The target is a bacterial GyrI-like small molecule binding domain-containing protein, possibly just one domain of it, and the binder is a nanobody.

Target sequence: MNQEEYIQLGLNGEAPLKIIMRGSIEEVETNKVGVVSIVFATMDKKLAAEKIKEWSSKESQSYYMVYSVPLDTDLTALEHYPSIAITKEDLA

Starting nanobody: QVQLVESGGGMVQPGGSLRLSCAASGFIFRFYSMSWVRRAPGKGPEWVSTILFNGGYTSYAESVEGRFTISRDNAKNTLYLQMNSLKPEDTALYYCAKIKSKFKPDEYDYWGQGTQVTVSS

Computed backbone of the complex, before any changes:
């Protein structure tokens, strides 16, 4: 599955809040660290689509995901809650 | 040591169903997206389906969409493929494959020995 397919799946979720998460690998001295951030949140699906497209096209070393999430809900109770793991293979 | 062990294959008549399982060990399963890949006699590998590490997003080859369902149980470290409405052209050796990195989604670093699915009258 390519990145465009991931983006469409996240945008087309039924829940109202669209969040964009970014995973990246940063160097601190001689070590690599993974950083996960929420970089955008909106109720506007069209705006979310524009932002994720803009950012994903610029960076080869960042991984972007968009999620649709419900409001006022413990997201860890969802089967498919927003998360990005930075793995050993990512840091290599 | 990474291990992927496929099971659930067998012989079935056209229109039948099978459920494949892949038991994963030696890595943190919930951190990795996974795929099913199949190899029919005399043909190269064919991508069948992918599920993201969080289980929320799935995709399918056009030839199986609507008939196959990929799923995962991250608590049991197990990947599944429910195959319905099986056709003779689904006959193949089915592999569970680990996607190496989210930054390299077209690369598999491990797969199992496969489980044979045979669809014939």
């Amino acid at each position: 599955m390519n990145q465009e397919e991931y983006i469409q799946l996240g945008l087309n979720g039924e829940a109202p809040l669209k969040i964009i998460m970014r995973g990246s690998i940063e160097e601190v001295e001689t070590n690599k660290v993974g950083v996960v951030s929420i970089v955008f949140a909106t109720m506007d699906k069209k705006l979310a689509a524009e932002k994720i497209k803009e950012w994903s096209s610029k960076e080869s070393q960042s991984y972007y995901m968009v999620y649709s999430v419900p409001l006022d809900t413990d997201l860890t109770a969802l089967e498919h809650y927003p998360s990005i793991a930075i793995t050993k293979e990512d840091l290599a | 040591q990474v291990q992927l062990v496929e099971s659930g294959g067998g012989m079935v008549q056209p229109g039948g169903s099978l459920r494949l399982s892949c038991a994963a060990s030696g890595f943190i399963f919930r951190f990795y997206s996974m795929s099913w890949v199949r190899r029919a006699p005399g043909k190269g590998p064919e991508w069948v389906s992918t599920i993201l590490f969080n289980g929320g997003y799935t995709s399918y080859a056009e030839s199986v969409e609507g008939r196959f369902t990929i799923s995962r149980d991250n608590a049991k470290n197990t990947l599944y493929l429910q195959m319905n409405s099986l056709k003779p052209e689904d006959t193949a050796l089915y592999y569970c494959a680990k996607i190496k990195s989210k930054f390299k989604p077209d690369e598999y670093d491990y797969w199992g020995q496969g489980t044979q699915v045979t669809v014939s009258s």

Every structure and outcome here comes from computation, and none has been measured. Residues are numbered sequentially along each chain, not by an antibody scheme.

The starting design uses all three binding loops. In CDR1, Phe31 and Tyr32 lie across target Ala85, Thr87 and Glu89. In CDR2, Leu52 meets target Met1 and Tyr6, Asn54 hydrogen bonds to target Tyr67, and Tyr57 rests on target Leu9 and Gly10. In CDR3, Lys98 and Lys102 form salt bridges with target Glu89 and Asp90 respectively. Each mutant is built from and compared with the reference, the best design so far.

Problem: What happens with Gly55Asn in CDR2 and Lys102Trp in CDR3?

Solution: The mutant is a poorer predicted binder, with no reliable pose. Gly55 only grazed target His80, whereas Lys102 lay against target Tyr63 and Ile84, bonded to the Ala85 backbone and paired with Asp90. Tryptophan cannot supply that charge, a plausible cause, though neither substitution is tested alone.

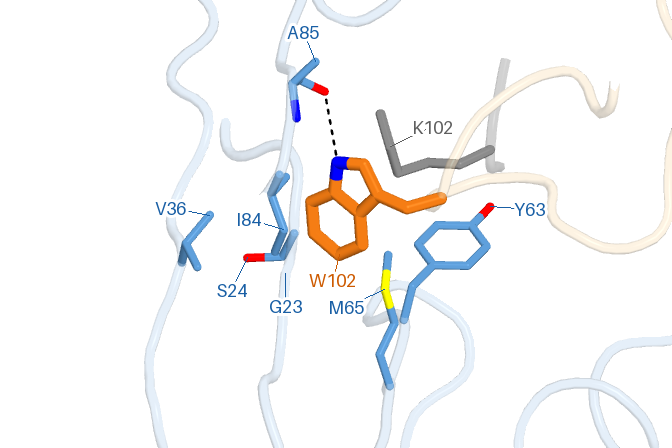
Lys102Trp near target Tyr63, Ile84 and Ala85, with the old side chain gray, the new one orange and target residues blue. Each close-up shows one of several predicted models, with close polar atoms joined by dashes; only those that persist from model to model count as bonds in the text.

Problem: How does Tyr32Asn in CDR1 fare alongside Thr58Lys in CDR2?

Solution: The pair makes a poorer predicted binder that cannot be placed confidently. Tyr32 touched target Thr87 and hydrogen bonded to Glu89, and asparagine may be too short to do both. Thr58 scarcely reached target Met1 and Leu9, but a long, charged replacement could also matter.

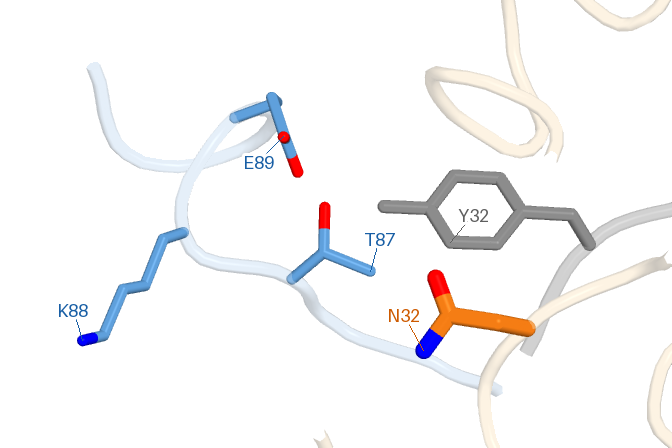
Tyr32Asn beside target Thr87, Lys88 and Glu89.

Problem: What does Lys100Arg do in CDR3?

Solution: It gives a far better predicted binder and becomes the reference. Both side chains lie against target Glu89, and arginine's broad, flat charged group may suit that acidic spot better. Elsewhere, binder Ser59 gains packing and a hydrogen bond with target Tyr6, binder Phe31 leaves target Thr87, and binder Glu65 approaches the like-charged target Glu5. The local contacts alone do not explain so large a gain.

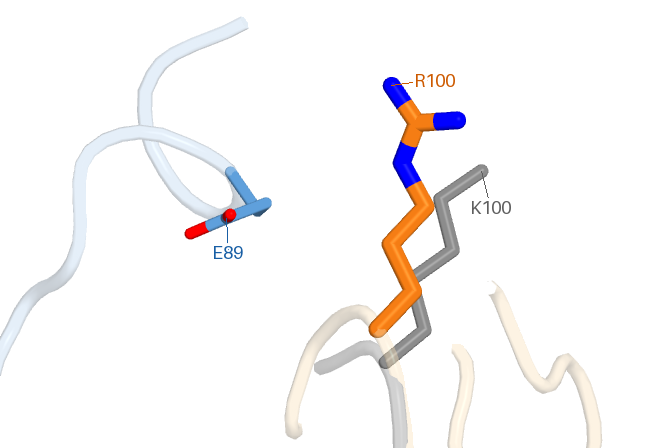
Lys100Arg next to target Glu89.

Problem: With Arg100 carried forward, what follows from Phe31Glu in CDR1 and Gly55Ala in CDR2?

Solution: A far poorer predicted binder results, its pose uncertain. Phe31 covered target Ala85, while Gly55 was marginal to the interface. Glutamate may be a bad match for a nonpolar patch near acidic residues, although this pair cannot separate the two effects.

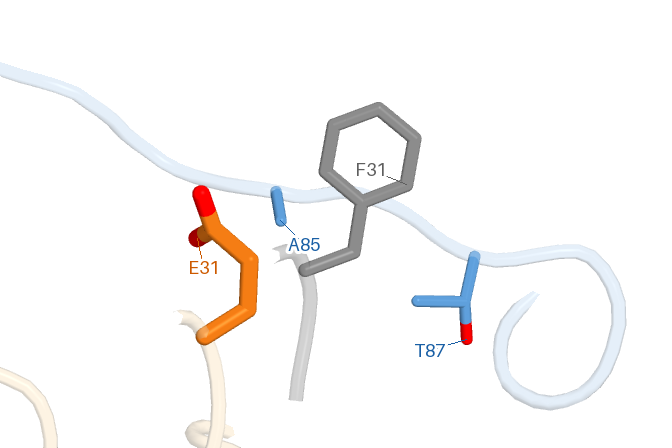
Phe31Glu with target Ala85 and Thr87.

Problem: How do Tyr32Pro in CDR1 and Ser59Gly in CDR2 compare with the reference?

Solution: This is a far poorer predicted binder, lacking a dependable pose. The substitutions remove the hydroxyls of two hydrogen-bonding residues, Tyr32 at target Glu89 and Ser59 at target Tyr6. Proline also restricts the backbone while glycine loosens it, so loop shape may suffer.

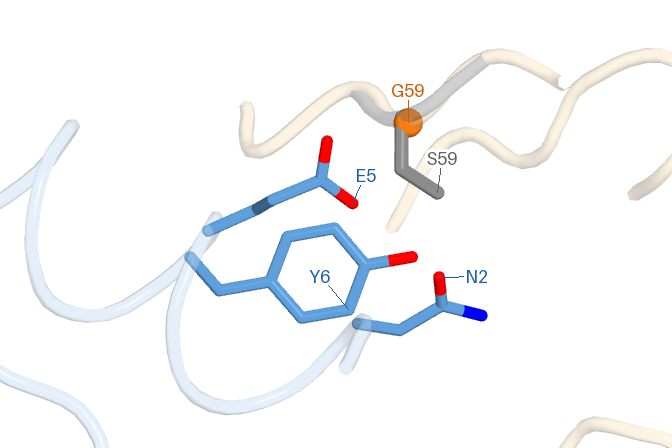
Ser59Gly overlaid on the reference pose, near target Asn2, Glu5 and Tyr6.

Problem: What comes of Tyr32His in CDR1 with Tyr57Ile in CDR2?

Solution: The mutant is a far poorer predicted binder and finds no convincing placement. In the reference, Tyr57 spans target Tyr6, Leu9, Gly10, Met65 and Tyr67 and bonds to the Val66 backbone. Branched isoleucine may fit that surface badly, or histidine may fail to replace Tyr32 at target Glu89.

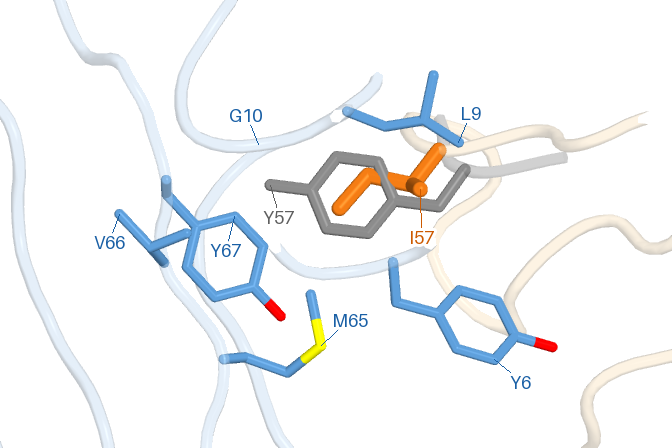
Tyr57Ile among target Tyr6, Leu9, Met65 and Tyr67.

Problem: What is the effect of Phe31Tyr in CDR1?

Solution: It is a comparable predicted binder, so the reference stays. Either ring rests on target Ala85, and binder Phe103 picks up target Ser24. The site appears to accept an aromatic ring with or without a hydroxyl.

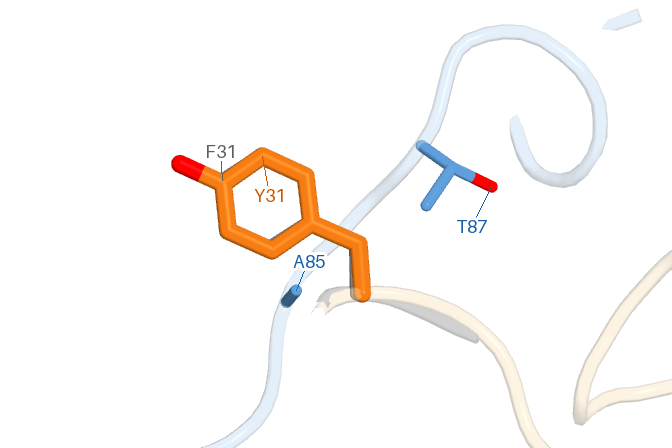
Phe31Tyr beside target Ala85 and Thr87.

Problem: How does the design respond to Gly55Tyr in CDR2?

Solution: It becomes a far poorer predicted binder. Where glycine just brushed target His80, tyrosine presses against His80 and Tyr67. However, binder Asn54 loses its hydrogen bond to target Tyr67, and binder Tyr57 loses target Gly10 and Met65. The new ring seems to make its contacts at its neighbors' expense.

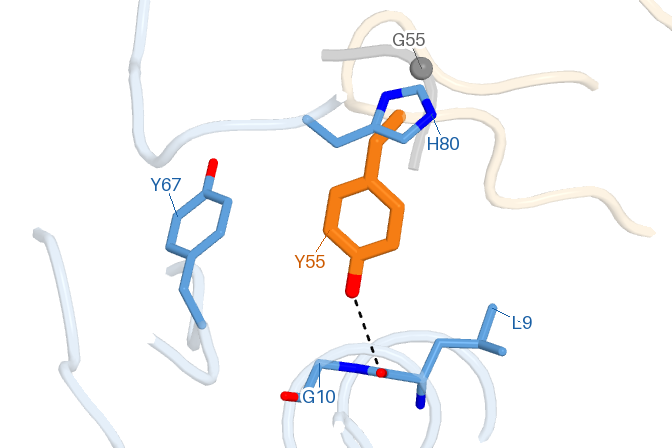
Gly55Tyr near target Leu9, Gly10, Tyr67 and His80.

Problem: What do Asn54Ser and Ser59Trp, both in CDR2, do together?

Solution: They yield a far poorer predicted binder. Ser54 keeps the backbone hydrogen bond to target His80 but loses the bond to Tyr67, probably for lack of reach. Trp59 gives up target Tyr6 and only skims Glu5, suggesting it is too bulky. Either change could be responsible.

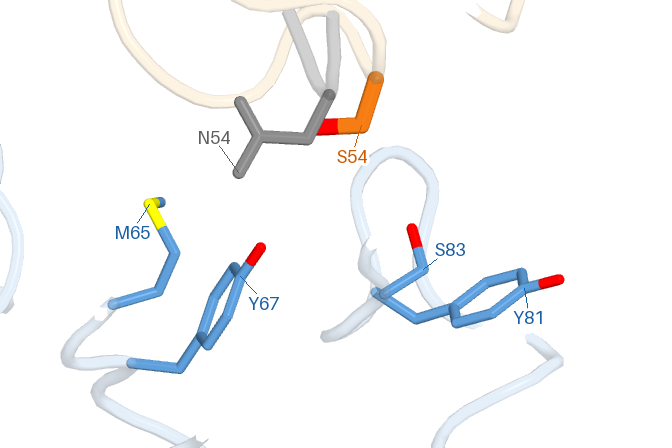
Asn54Ser with target Met65, Tyr67, Tyr81 and Ser83.

Problem: Where does Tyr57Met in CDR2 leave the design?

Solution: As a predicted binder it is about level with the reference, which is kept. Methionine still touches target Tyr6, Met65 and Tyr67, but not Leu9, Gly10 or the Val66 backbone. This suggests that nonpolar coverage matters more here than tyrosine's hydrogen bond.

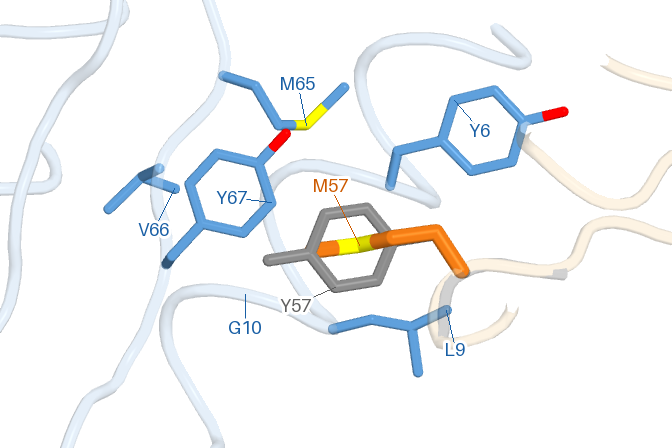
Tyr57Met among target Tyr6, Met65, Val66 and Tyr67.

Problem: What about Tyr32Val in CDR1 with Leu52Asn in CDR2?

Solution: The result is a far poorer predicted binder with no trustworthy pose. Valine cannot make Tyr32's hydrogen bond to target Glu89, and asparagine puts a polar amide where Leu52 met the ring of target Tyr6. Both may contribute.

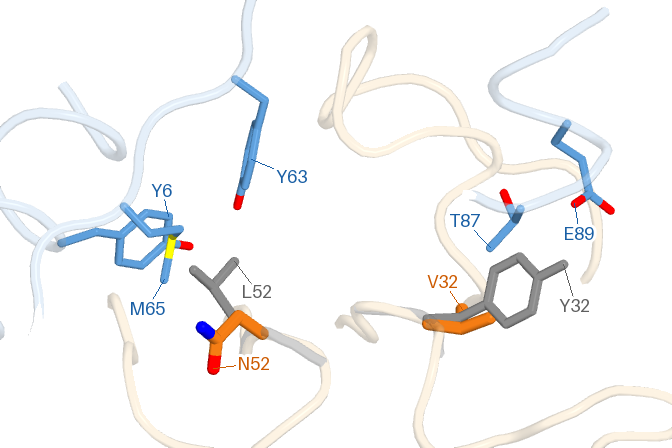
Leu52Asn and Tyr32Val overlaid on the reference pose, with target Tyr6, Thr87 and Glu89.

Problem: How do Gly55Ala and Ser59His fare in CDR2?

Solution: The mutant is much the same as a predicted binder, and neither substitution is kept. Ala55 still grazes target His80, although binder Asn54 loses its backbone bond there. His59 lies against target Asn2, Glu5 and Tyr6, perhaps offsetting the loss of serine's hydrogen bond. Alanine's acceptance here points toward Phe31Glu as the trouble in that earlier pair.

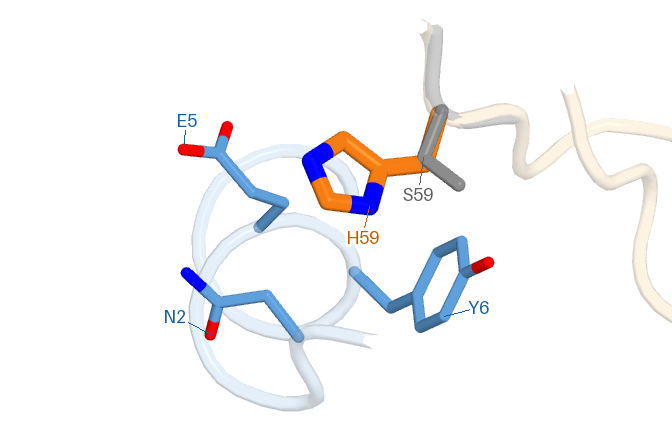
Ser59His beside target Asn2, Glu5 and Tyr6.

Problem: What does Leu52Trp do in CDR2?

Solution: It makes a far poorer predicted binder, and the pose becomes unreliable. Leucine sat against target Tyr6, in a space that may be too tight for tryptophan's double ring.

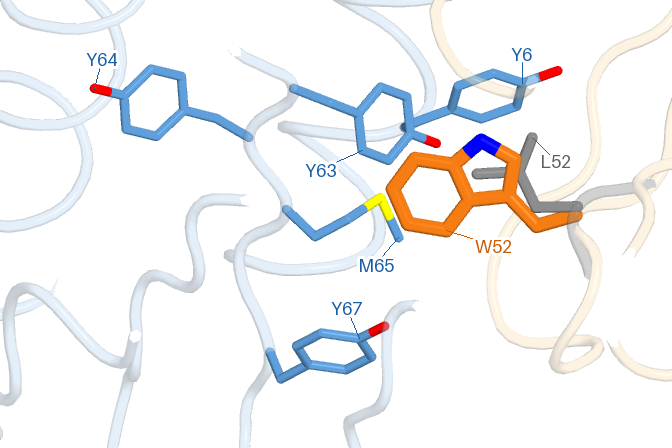
Leu52Trp overlaid on the reference pose, near target Tyr6, Tyr63 and Met65.

Problem: How does Phe53Ser in CDR2 turn out?

Solution: A far poorer predicted binder emerges, without a settled placement. In the reference, Phe53 leans on target Tyr63 and Ile84. Small, polar serine probably leaves that hydrophobic surface uncovered.

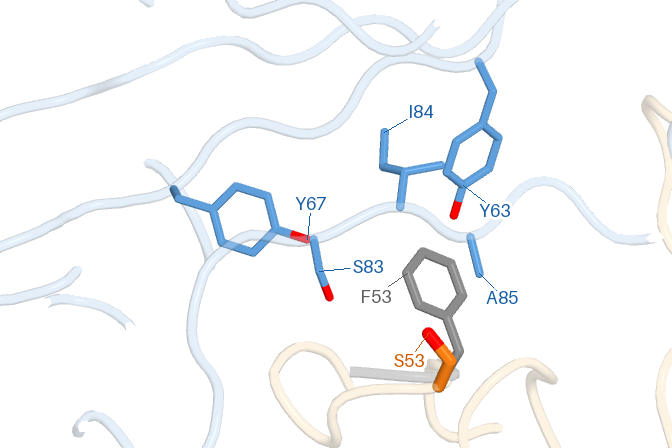
Phe53Ser overlaid on the reference pose, near target Tyr63, Ser83 and Ile84.

Problem: What happens when Asn54Gln in CDR2 accompanies Lys104Arg in CDR3?

Solution: This mutant is a better predicted binder and becomes the reference. Gln54, one carbon longer, gives up the backbone bond to target His80 but hydrogen bonds to both Tyr63 and Tyr67 and rests against the latter. Arg104 just reaches target Glu89, whereas lysine had no steady contact, and binder Phe103 gains target Ser24. The contacts suggest a larger role for glutamine, but neither substitution is isolated.

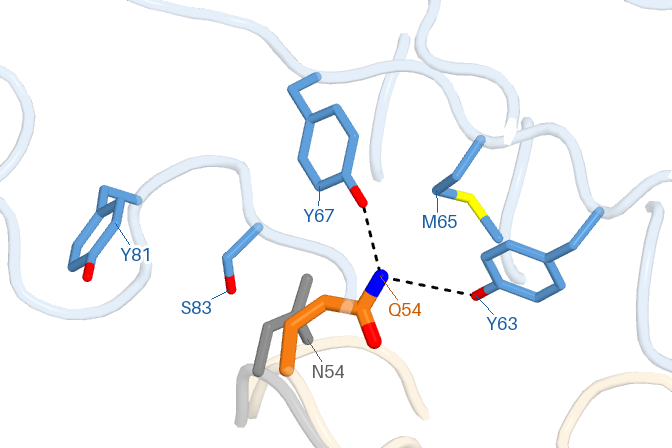
Asn54Gln with target Tyr63, Met65 and Tyr67.

Problem: With Arg104 retained, what is the effect of the reversions Gln54Asn and Lys100Arg's counterpart, Arg100Lys?

Solution: They produce a far poorer predicted binder. Asn54 regains target His80 but loses Tyr63, while Lys100 still meets target Glu89. Binder Tyr57 comes away from target Met65 and Tyr67, and binder Ser59 loses its bond to target Tyr6. Arg104 alone apparently cannot sustain the gains.

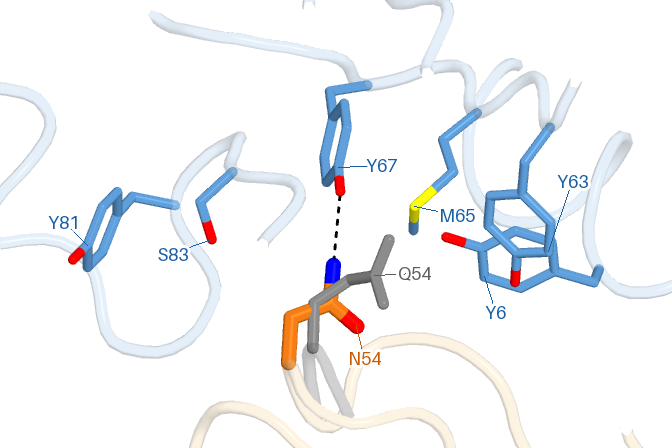
Gln54Asn near target Tyr6, Tyr63, Met65 and Tyr67.

Problem: How do the adjacent CDR2 substitutions Gly56Ala and Tyr57Asn fare?

Solution: Together they give a far poorer predicted binder. Ala56 remains peripheral, brushing target Leu9. Asn57 keeps only target Tyr6, losing Gly10, Met65, Val66 and Tyr67, and binder Ser59 parts from target Tyr6. A short polar residue probably cannot cover what tyrosine or methionine does, though alanine may add strain.

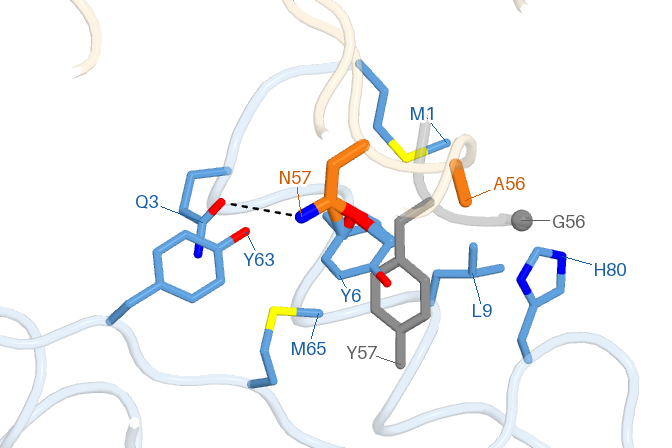
Tyr57Asn and Gly56Ala with target Tyr6, Leu9, Met65 and His80.

Problem: What follows from Arg100His and Phe103Gln in CDR3?

Solution: The mutant is a far poorer predicted binder, and no credible pose forms. Histidine is shorter than arginine and mostly neutral, so it may suit target Glu89 less. Glutamine removes the Phe103 ring that touched target Gly23, Ser24, Ile25, Ser62, Tyr63 and Asp90. The two costs cannot be separated.

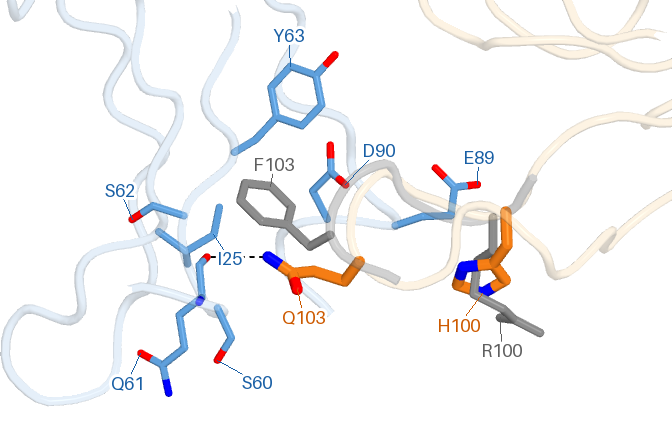
Phe103Gln and Arg100His near target Ile25, Tyr63, Glu89 and Asp90.

The best design overall carries Asn54Gln, Lys100Arg and Lys104Arg. It is a far better predicted binder than the start, and its modelled interface is moderately confident.

Final nanobody: QVQLVESGGGMVQPGGSLRLSCAASGFIFRFYSMSWVRRAPGKGPEWVSTILFQGGYTSYAESVEGRFTISRDNAKNTLYLQMNSLKPEDTALYYCAKIRSKFRPDEYDYWGQGTQVTVSS

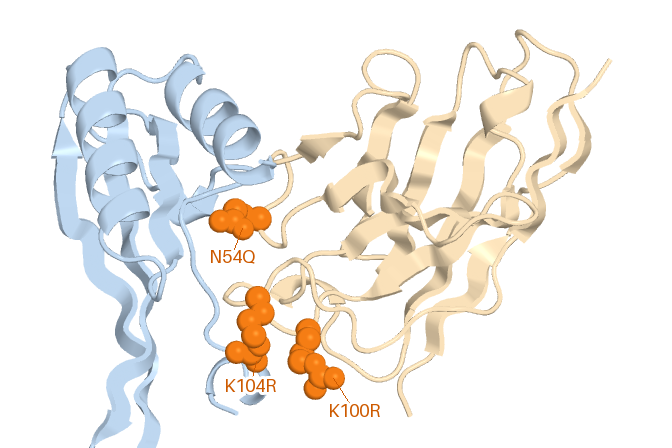
The final complex, with the target pale blue, the binder pale orange and side chains that differ from the start as orange spheres.

Against this target, the predictions favor a positively charged CDR3 facing target Glu89 and Asp90. Binder Lys98 and Lys102 supply salt bridges, and arginine at 100 is the one gain shown by a single substitution. They also favor nonpolar coverage from the binder: leucine at 52 against target Tyr6, phenylalanine at 53 against target Tyr63 and Ile84, tyrosine or methionine at 57 over target Met65 and Tyr67, and an aromatic ring at 31. Binder Gln54, which links two target tyrosines, looks worth keeping, as do binder Tyr32 and Phe103, although that evidence comes from paired substitutions.

The predictions disfavor large rings at binder positions 52 and 55 and serine at 53. Less directly, they argue against glutamate at 31, a short polar residue at 57, glycine or tryptophan at 59, and removing positive charge at 100 or 102.